# Designing a minibinder against a DUF1064 protein

The target is a bacterial DUF1064 domain-containing protein.

Target sequence: MSGKYKAVSTVDENGNKFKSKLEAYCHKKLEENDIDFGYETVSFILLEDFQHEFESWEIKTLKKEKVYSALAKKVSKIKYIPDFIGKDWLIETKGKRTPEFNIKWKLFKYYLHNNGLFYNLFLPTSQKQVDLSIKTILNN

Starting binder sequence: LKGLTKEEYIEEKKKRQDIMVDKILQKLGYKDVDDLRKKLGKKDYYTLLVEVQIVAGAIVEEQMEREQ

Modelled complex:
């Protein structure tokens, strides 16, 4: 499993549970700098669920044979909950950036653009990058 | 609005949007963004602020388009 990266759950001194040590570090540093923020407080819907009328087929194994099976004609919503949100900034802590995340991140930027939202966006992947993100926020 | 660079247009929109946010909040019974933060918990504050910013942005964009 080379290259696999897993976030490890962390609990801080106040009992807050985090998905990773990097996320916990960012939370602590925001508090230490007296920066007001929301943690997992806002949900952005990047794509509403919808019903369509075209056919979509995927290969499935039925009785040891590969066959095309028709999929449901409904697409579920795509939502994004940022780790940390401030008045004019967002921090998403990400230990590993996958191609799937990169696509979702582009969709989020499109959402912000289309809705006239002006956030400074930060994607720190290390504690040093969290520190730099916070320094940049404080210097604005 | 004629003669603005793209960057100048965006900066003007940001300034007007900040003003419009406070105007909308005043109609909702809050003095300004700071008053909103004092009166609401974090989740409600950030949720409402995002929605007000979206509305403000739409109003300002329409106004600026009419000025072109």
């Amino acid at each position: 499993m080379s290259g696999k990266y897993k976030a490890v759950s962390t609990v801080d001194e106040n009992g807050n549970k985090f998905k990773s040590k990097l996320e916990a570090y960012c939370h602590k540093k925001l508090e230490e700098n007296d920066i007001d923020f929301g943690y997992e407080t806002v949900s952005f819907i990047l794509l509403e669920d919808f019903q369509h009328e075209f056919e979509s087929w995927e290969i499935k194994t039925l009785k040891k044979e590969k066959v095309y099976s028709a999929l449901a004609k409904k697409v579920s919503k795509i939502k994004y909950i940022p780790d940390f949100i401030g008045k004019d900034w967002l921090i998403e802590t990400k230990g590993k950036r996958t191609p799937e995340f990169n696509i979702k991140w582009k969709l989020f930027k499109y959402y912000l653009h289309n809705n006239g939202l002006f956030y400074n966006l930060f994607l720190p992947t290390s504690q040093k990058q969290v520190d730099l993100s916070i320094k940049t926020i404080l210097n604005n | 609005l004629k003669g603005l660079t793209k960057e100048e247009y965006i900066e003007e929109k940001k300034k007007r949007q900040d003003i419009m946010v406070d105007k909308i909040l005043q109609k909702l019974g809050y003095k300004d963004v700071d008053d909103l933060r004092k009166k609401l918990g974090k989740k409600d504050y950030y949720t409402l602020l995002v929605e007000v910013q979206i509305v403000a942005g739409a109003i300002v964009e329409e106004q600026m388009e009419r000025e072109q």

All structures and changes in binding described here come from calculation, not from experiment.

## Helix 1 and target Phe118

What does p.Lys14Asn, in the binder's first helix, do to the starting design?

Predicted affinity decreases, so the starting design remains the baseline. Asn14 still rests against target Phe118, as lysine did, but binder Gln17 loses that ring, Val33 loses target Lys87, and Gln53 loses its hydrogen bond to target Tyr119. Lysine's longer carbon chain may help seat the binder as a whole.

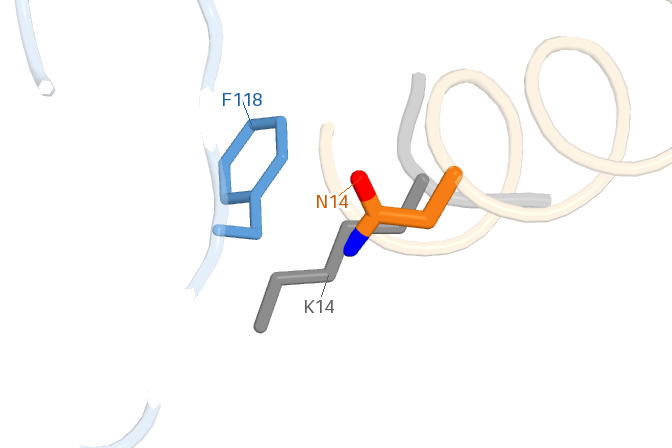
The p.Lys14Asn substitution beside target Phe118, with the old side chain gray, the new one orange and target residues blue. Dashes in these pictures mark polar contacts in a single prediction; the description keeps to bonds found in a majority of the models.

## The target loop around Asp36

How does a mutant combining p.Arg37Lys, p.Lys42Asp and p.Tyr46Pro fare?

It is a far poorer predicted binder, with no reliable placement on the target, and is dropped. In the baseline, Arg37 of helix 2 forms a salt bridge with target Asp36. From helix 3, Lys42 hydrogen-bonds to the backbone of target Phe37, while Tyr46 bonds to both target residues and lies against Phe37, Gly38, Ile85 and Gly86. Losing the tyrosine ring and bringing an acid near Asp36 could each hurt, but their effects cannot be separated here.

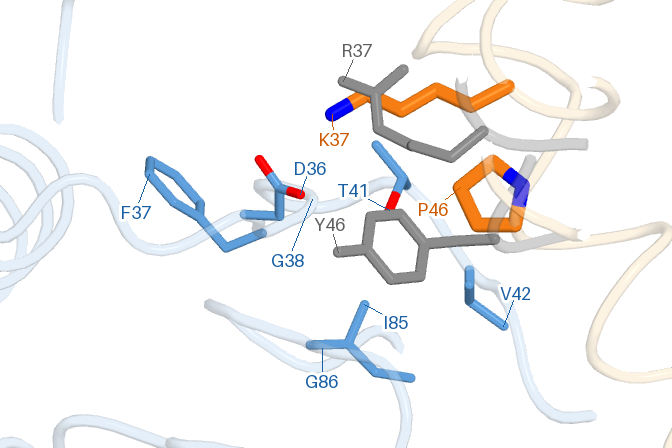
The p.Tyr46Pro and p.Arg37Lys substitutions, with target residues including Asp36, Phe37 and Ile85.

## Helix 3 and its target partners

What follows from p.Gln53Lys in helix 3?

Predicted affinity increases, and this mutant becomes the baseline. Glutamine touched target Leu117 and hydrogen-bonded to Tyr119. Lysine lies along both and bonds to the backbone of target Lys87, while binder Ile10 gains contact with Phe118. The site appears to suit a long carbon chain ending in a positively charged hydrogen-bond donor.

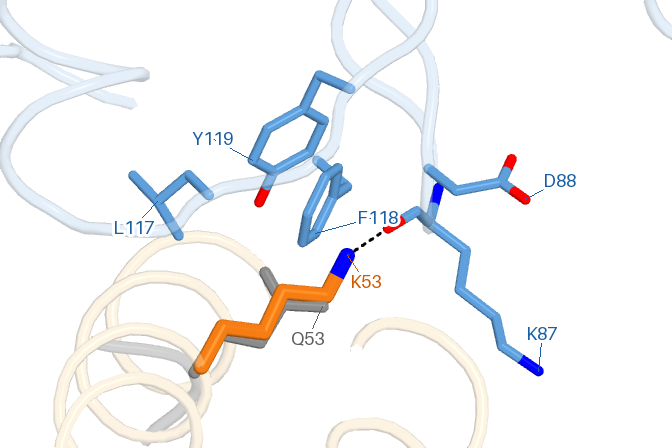
The p.Gln53Lys substitution among target Lys87, Asp88, Leu117, Phe118 and Tyr119.

What happens when p.Lys14Val, p.Tyr46Phe and p.Ile54Met are made together?

The calculation disfavors the mutant, and the baseline stands. Val14 still meets target Phe118, and Met54 keeps isoleucine's partners, Asn115 and Leu117. Phe46 covers much the same surface as tyrosine but, lacking the hydroxyl, makes no hydrogen bonds to target Asp36 or Phe37. That loss is a plausible cause, though the other substitutions may contribute.

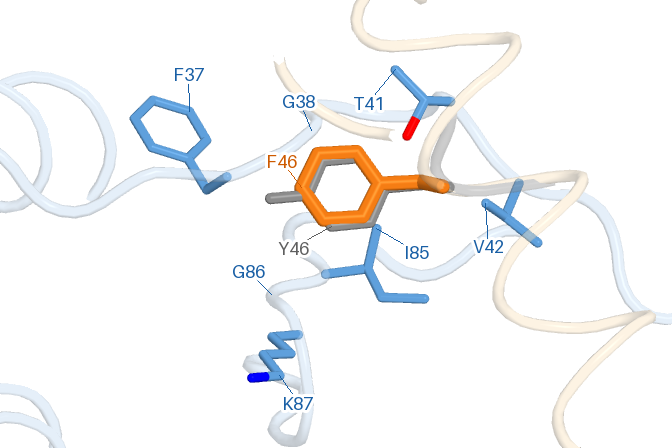
The p.Tyr46Phe substitution, with target residues including Phe37, Gly38, Ile85 and Gly86.

How does the design respond to p.Lys43Ala in helix 3?

Predicted affinity is essentially unchanged, and Lys43 stays. Alanine touches target Thr41 just as lysine did, suggesting that the long chain and its charge add little here.

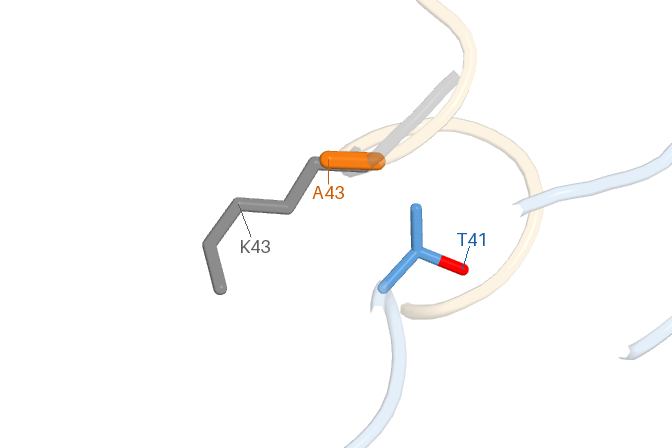
The p.Lys43Ala substitution beside target Thr41.

## Binder position 13 and target Phe118

What is the effect of p.Lys13Arg in helix 1?

The calculation rates the mutant about level with the baseline, which is retained. Both side chains lean on target Phe118. Each is long and positively charged, which probably makes them interchangeable beside this aromatic ring.

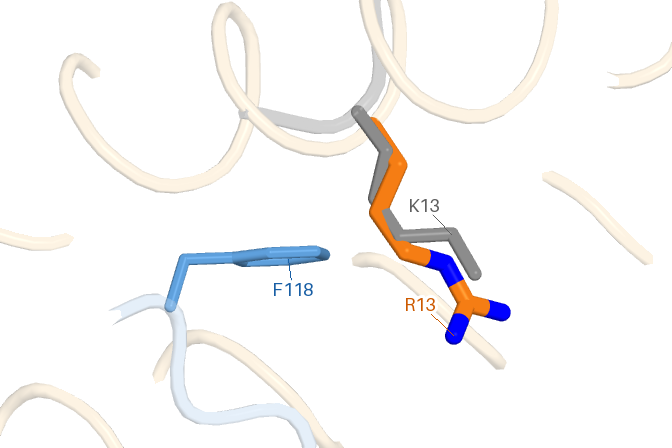
The p.Lys13Arg substitution beside target Phe118.

## The middle of helix 3 and its neighbors

Where do p.Arg37His, p.Tyr46Asn and p.Ile54His together leave the design?

Predicted affinity decreases sharply, and the mutant is set aside. No dependable bound arrangement emerges, so only the old contacts offer clues. Histidine is a shorter, mostly neutral replacement for the arginine paired with target Asp36, asparagine cannot cover what the Tyr46 ring did, and His54 brings polarity next to target Leu117. Any of these could be responsible.

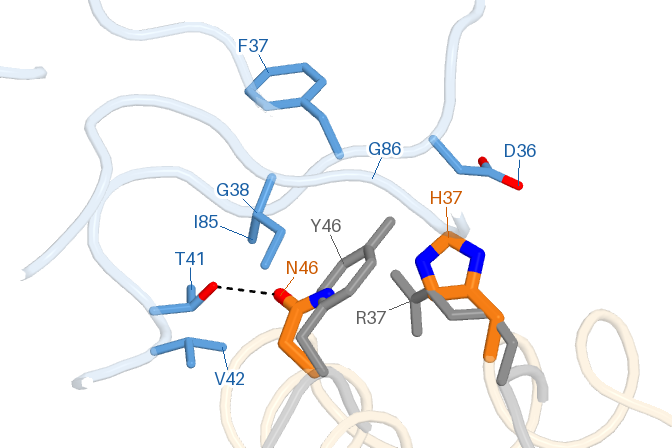
The p.Tyr46Asn and p.Arg37His substitutions, with target residues including Asp36, Phe37 and Gly86.

What comes of p.Val50Ala?

The mutant is strongly disfavored by the calculation, so Val50 stays. Valine sits against Phe44 on a target strand, whereas alanine only grazes Phe44, Leu117 and Tyr119. Removing two methyl groups probably leaves a gap in a hydrophobic patch.

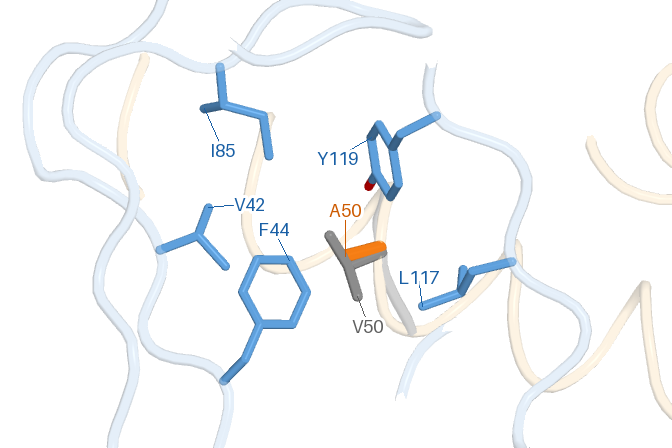
The p.Val50Ala substitution among target Val42, Phe44, Ile85, Leu117 and Tyr119.

How does p.Thr47Pro, within helix 3, turn out?

This is a better predicted binder and becomes the new baseline. Threonine only brushed target Thr41 and Val42. Proline settles against Val42, and binder Val50 now reaches that residue too, although Lys43 loses Thr41. Proline often disrupts helices, but here its compact nonpolar ring seems to improve the fit.

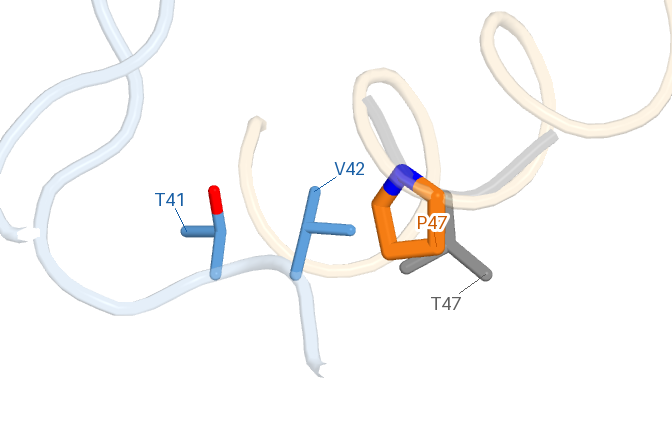
The p.Thr47Pro substitution beside target Thr41 and Val42.

What does p.Tyr46Ala do by itself?

Predicted affinity decreases steeply, and the baseline is kept. The model can no longer place the binder with confidence. Alanine offers neither the ring that lay across target Phe37, Gly38, Ile85 and Gly86 nor the hydroxyl that bonded to Asp36 and Phe37. This single substitution marks Tyr46 as an anchor, and suggests that its loss could have been enough to undo the mutants containing Pro46 or Asn46.

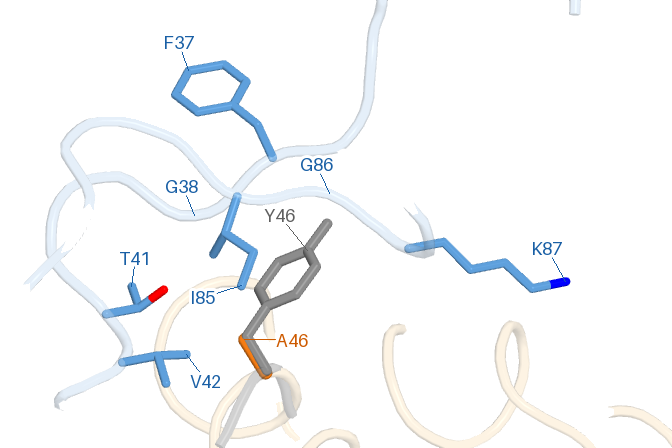
The p.Tyr46Ala substitution, with target residues including Phe37, Gly38, Ile85 and Gly86.

## The target surface around Gly116 and Lys87

What results from combining p.Gln17Asn, p.Tyr30Phe and p.Gly57Ala?

The calculation favors this mutant, and all three substitutions enter the baseline. In helix 3, Ala57 touches target Gly116, where the binder's glycine had no lasting contact. In helix 1, Asn17 gives up glutamine's hydrogen bond to the Gly116 backbone and only skims Gly116 and Phe118. Binder residue 30, in a loop, has no steady target partner in either form. Alanine's added contact and its preference for helices offer a possible explanation, but no substitution can be credited alone.

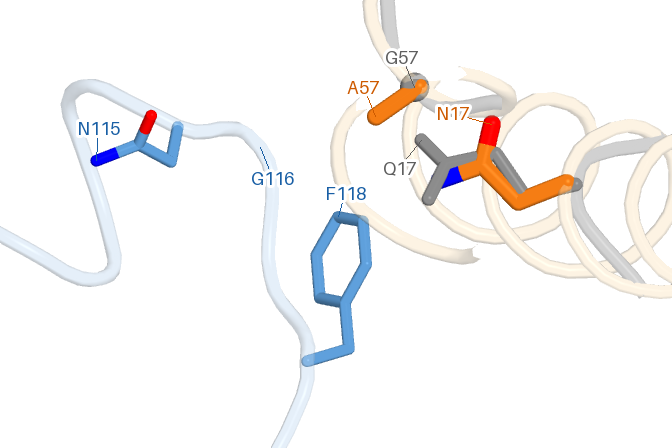
The p.Gln17Asn and p.Gly57Ala substitutions near target Asn115, Gly116 and Phe118.

How does the mutant carrying p.Lys53Val compare?

It is a much poorer predicted binder, so Lys53 stays. Valine cannot reproduce lysine's bond to the target Lys87 backbone, loses Tyr119 and scarcely reaches Leu117. Binder Pro47 shifts from target Val42 to Thr41, Leu49 loses Lys87 and Ile54 loses Asn115, although Asn17 gains a bond to the Gly116 backbone. A short, branched side chain apparently cannot hold helix 3 in the same position.

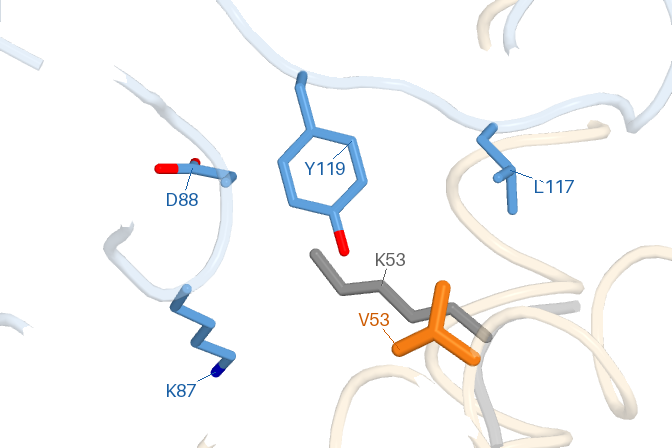
The p.Lys53Val substitution among target Lys87, Asp88, Leu117 and Tyr119.

What about p.Val33Ala, p.Lys53Arg and p.Ile54His in one mutant?

Predicted affinity decreases, and none is carried forward. Arg53 hydrogen-bonds to the backbones of target Lys87 and Phe118 and to Tyr119, but leaves Leu117. His54 keeps isoleucine's partners and adds a bond to target Tyr111, while Asn17 bonds to the Gly116 backbone. In helix 2, Ala33 retains little of valine's contact with Lys87. Lost nonpolar contact, or the cost of stripping water from polar groups, may outweigh the new bonds, though the blame cannot be assigned to one substitution.

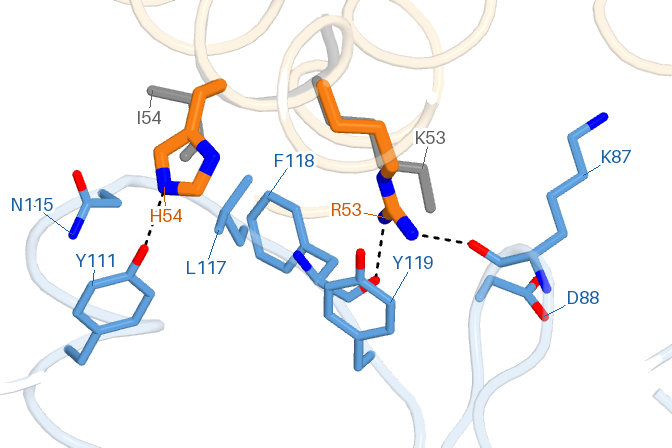
The p.Lys53Arg and p.Ile54His substitutions, with target residues including Lys87, Tyr111, Leu117 and Tyr119.

What does the calculation make of p.Lys53Glu?

It disfavors the mutant heavily, leaving the baseline in place. Glutamate hydrogen-bonds to target Tyr119 but loses lysine's contact with Leu117 and its bond to the Lys87 backbone. Binder Val33 and Leu49 also come away from Lys87. A carboxylate cannot donate a hydrogen bond to a backbone carbonyl, and nearby target Asp88 may repel it.

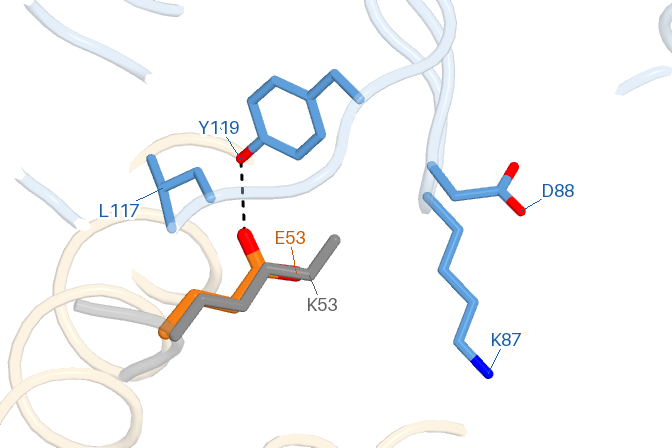
The p.Lys53Glu substitution among target Lys87, Asp88, Leu117 and Tyr119.

What is the outcome of p.Asp34Gly in helix 2?

Predicted affinity hardly moves, and Asp34 is retained. Aspartate only grazed target Lys87, and glycine makes no persistent contact. Despite their opposite charges, the aspartate and lysine seem to contribute little as a pair.

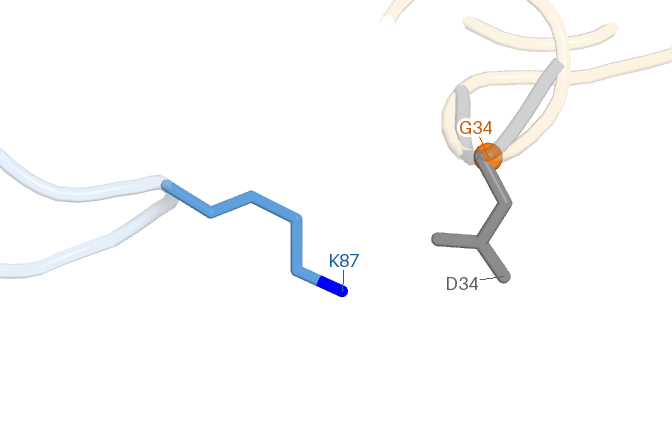
The p.Asp34Gly substitution near target Lys87.

## Binder position 42 and target Phe37

How does p.Lys42Ala affect the design?

The mutant is about as good a predicted binder as the baseline, which keeps Lys42. Lysine lay against target Phe37 and bonded to its backbone, while alanine has only glancing contact with Phe37, Gly38 and Thr41. The contacts do not explain why this loss costs so little.

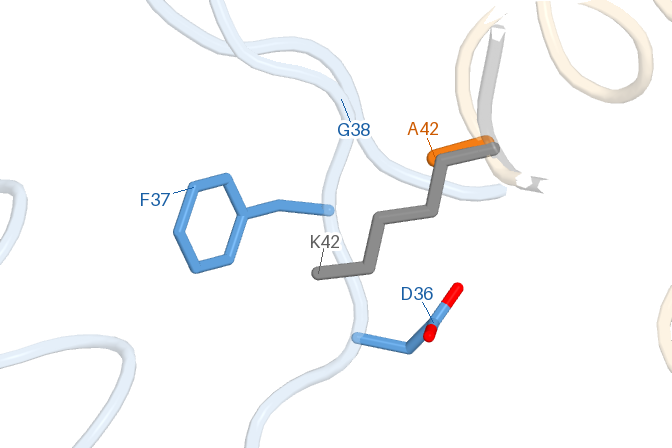
The p.Lys42Ala substitution near target Asp36, Phe37 and Gly38.

## The resulting design and what the target wants

The best design carries p.Gln17Asn, p.Tyr30Phe, p.Thr47Pro, p.Gln53Lys and p.Gly57Ala. It is a far better predicted binder than the starting design, and its interface is modelled with confidence.

Final binder sequence: LKGLTKEEYIEEKKKRNDIMVDKILQKLGFKDVDDLRKKLGKKDYYPLLVEVKIVAAAIVEEQMEREQ

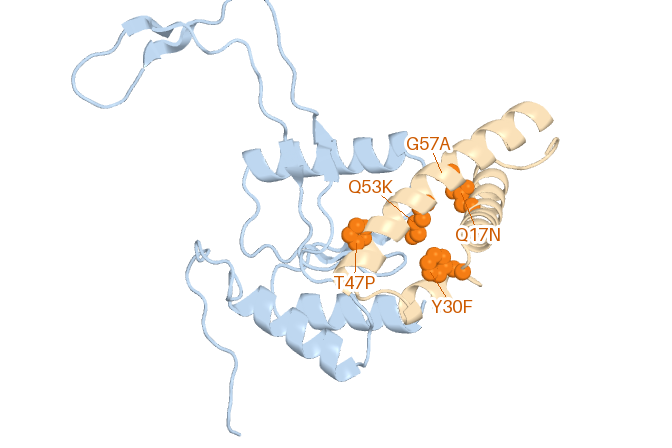
The whole final complex, with the target pale blue, the binder pale orange and side chains that differ from the start as orange spheres.

The predictions favor an interface carried by binder positions 46, 50 and 53 in helix 3. Position 46 wants tyrosine, with its ring over target Phe37, Gly38, Ile85 and Gly86 and its hydroxyl bonding to Asp36 and Phe37. Position 50 wants valine's nonpolar bulk against target Val42 and Phe44, supported by proline at 47. Position 53 does best with lysine, which lies along target Leu117 and Tyr119 and reaches the Lys87 backbone.

Around this core, the calculation prefers lysine to asparagine at binder position 14, beside target Phe118. The favored design also has Arg37 paired with target Asp36, Val33 against Lys87, Ile54 against Leu117 and Ala57 against Gly116, though these positions were varied only in combinations. Binder positions 13, 34, 42 and 43 tolerate the substitutions tried.

The predictions argue against shrinking binder Tyr46 or Val50, placing a short or acidic side chain at position 53, and assuming that extra hydrogen bonds will make up for lost nonpolar contact.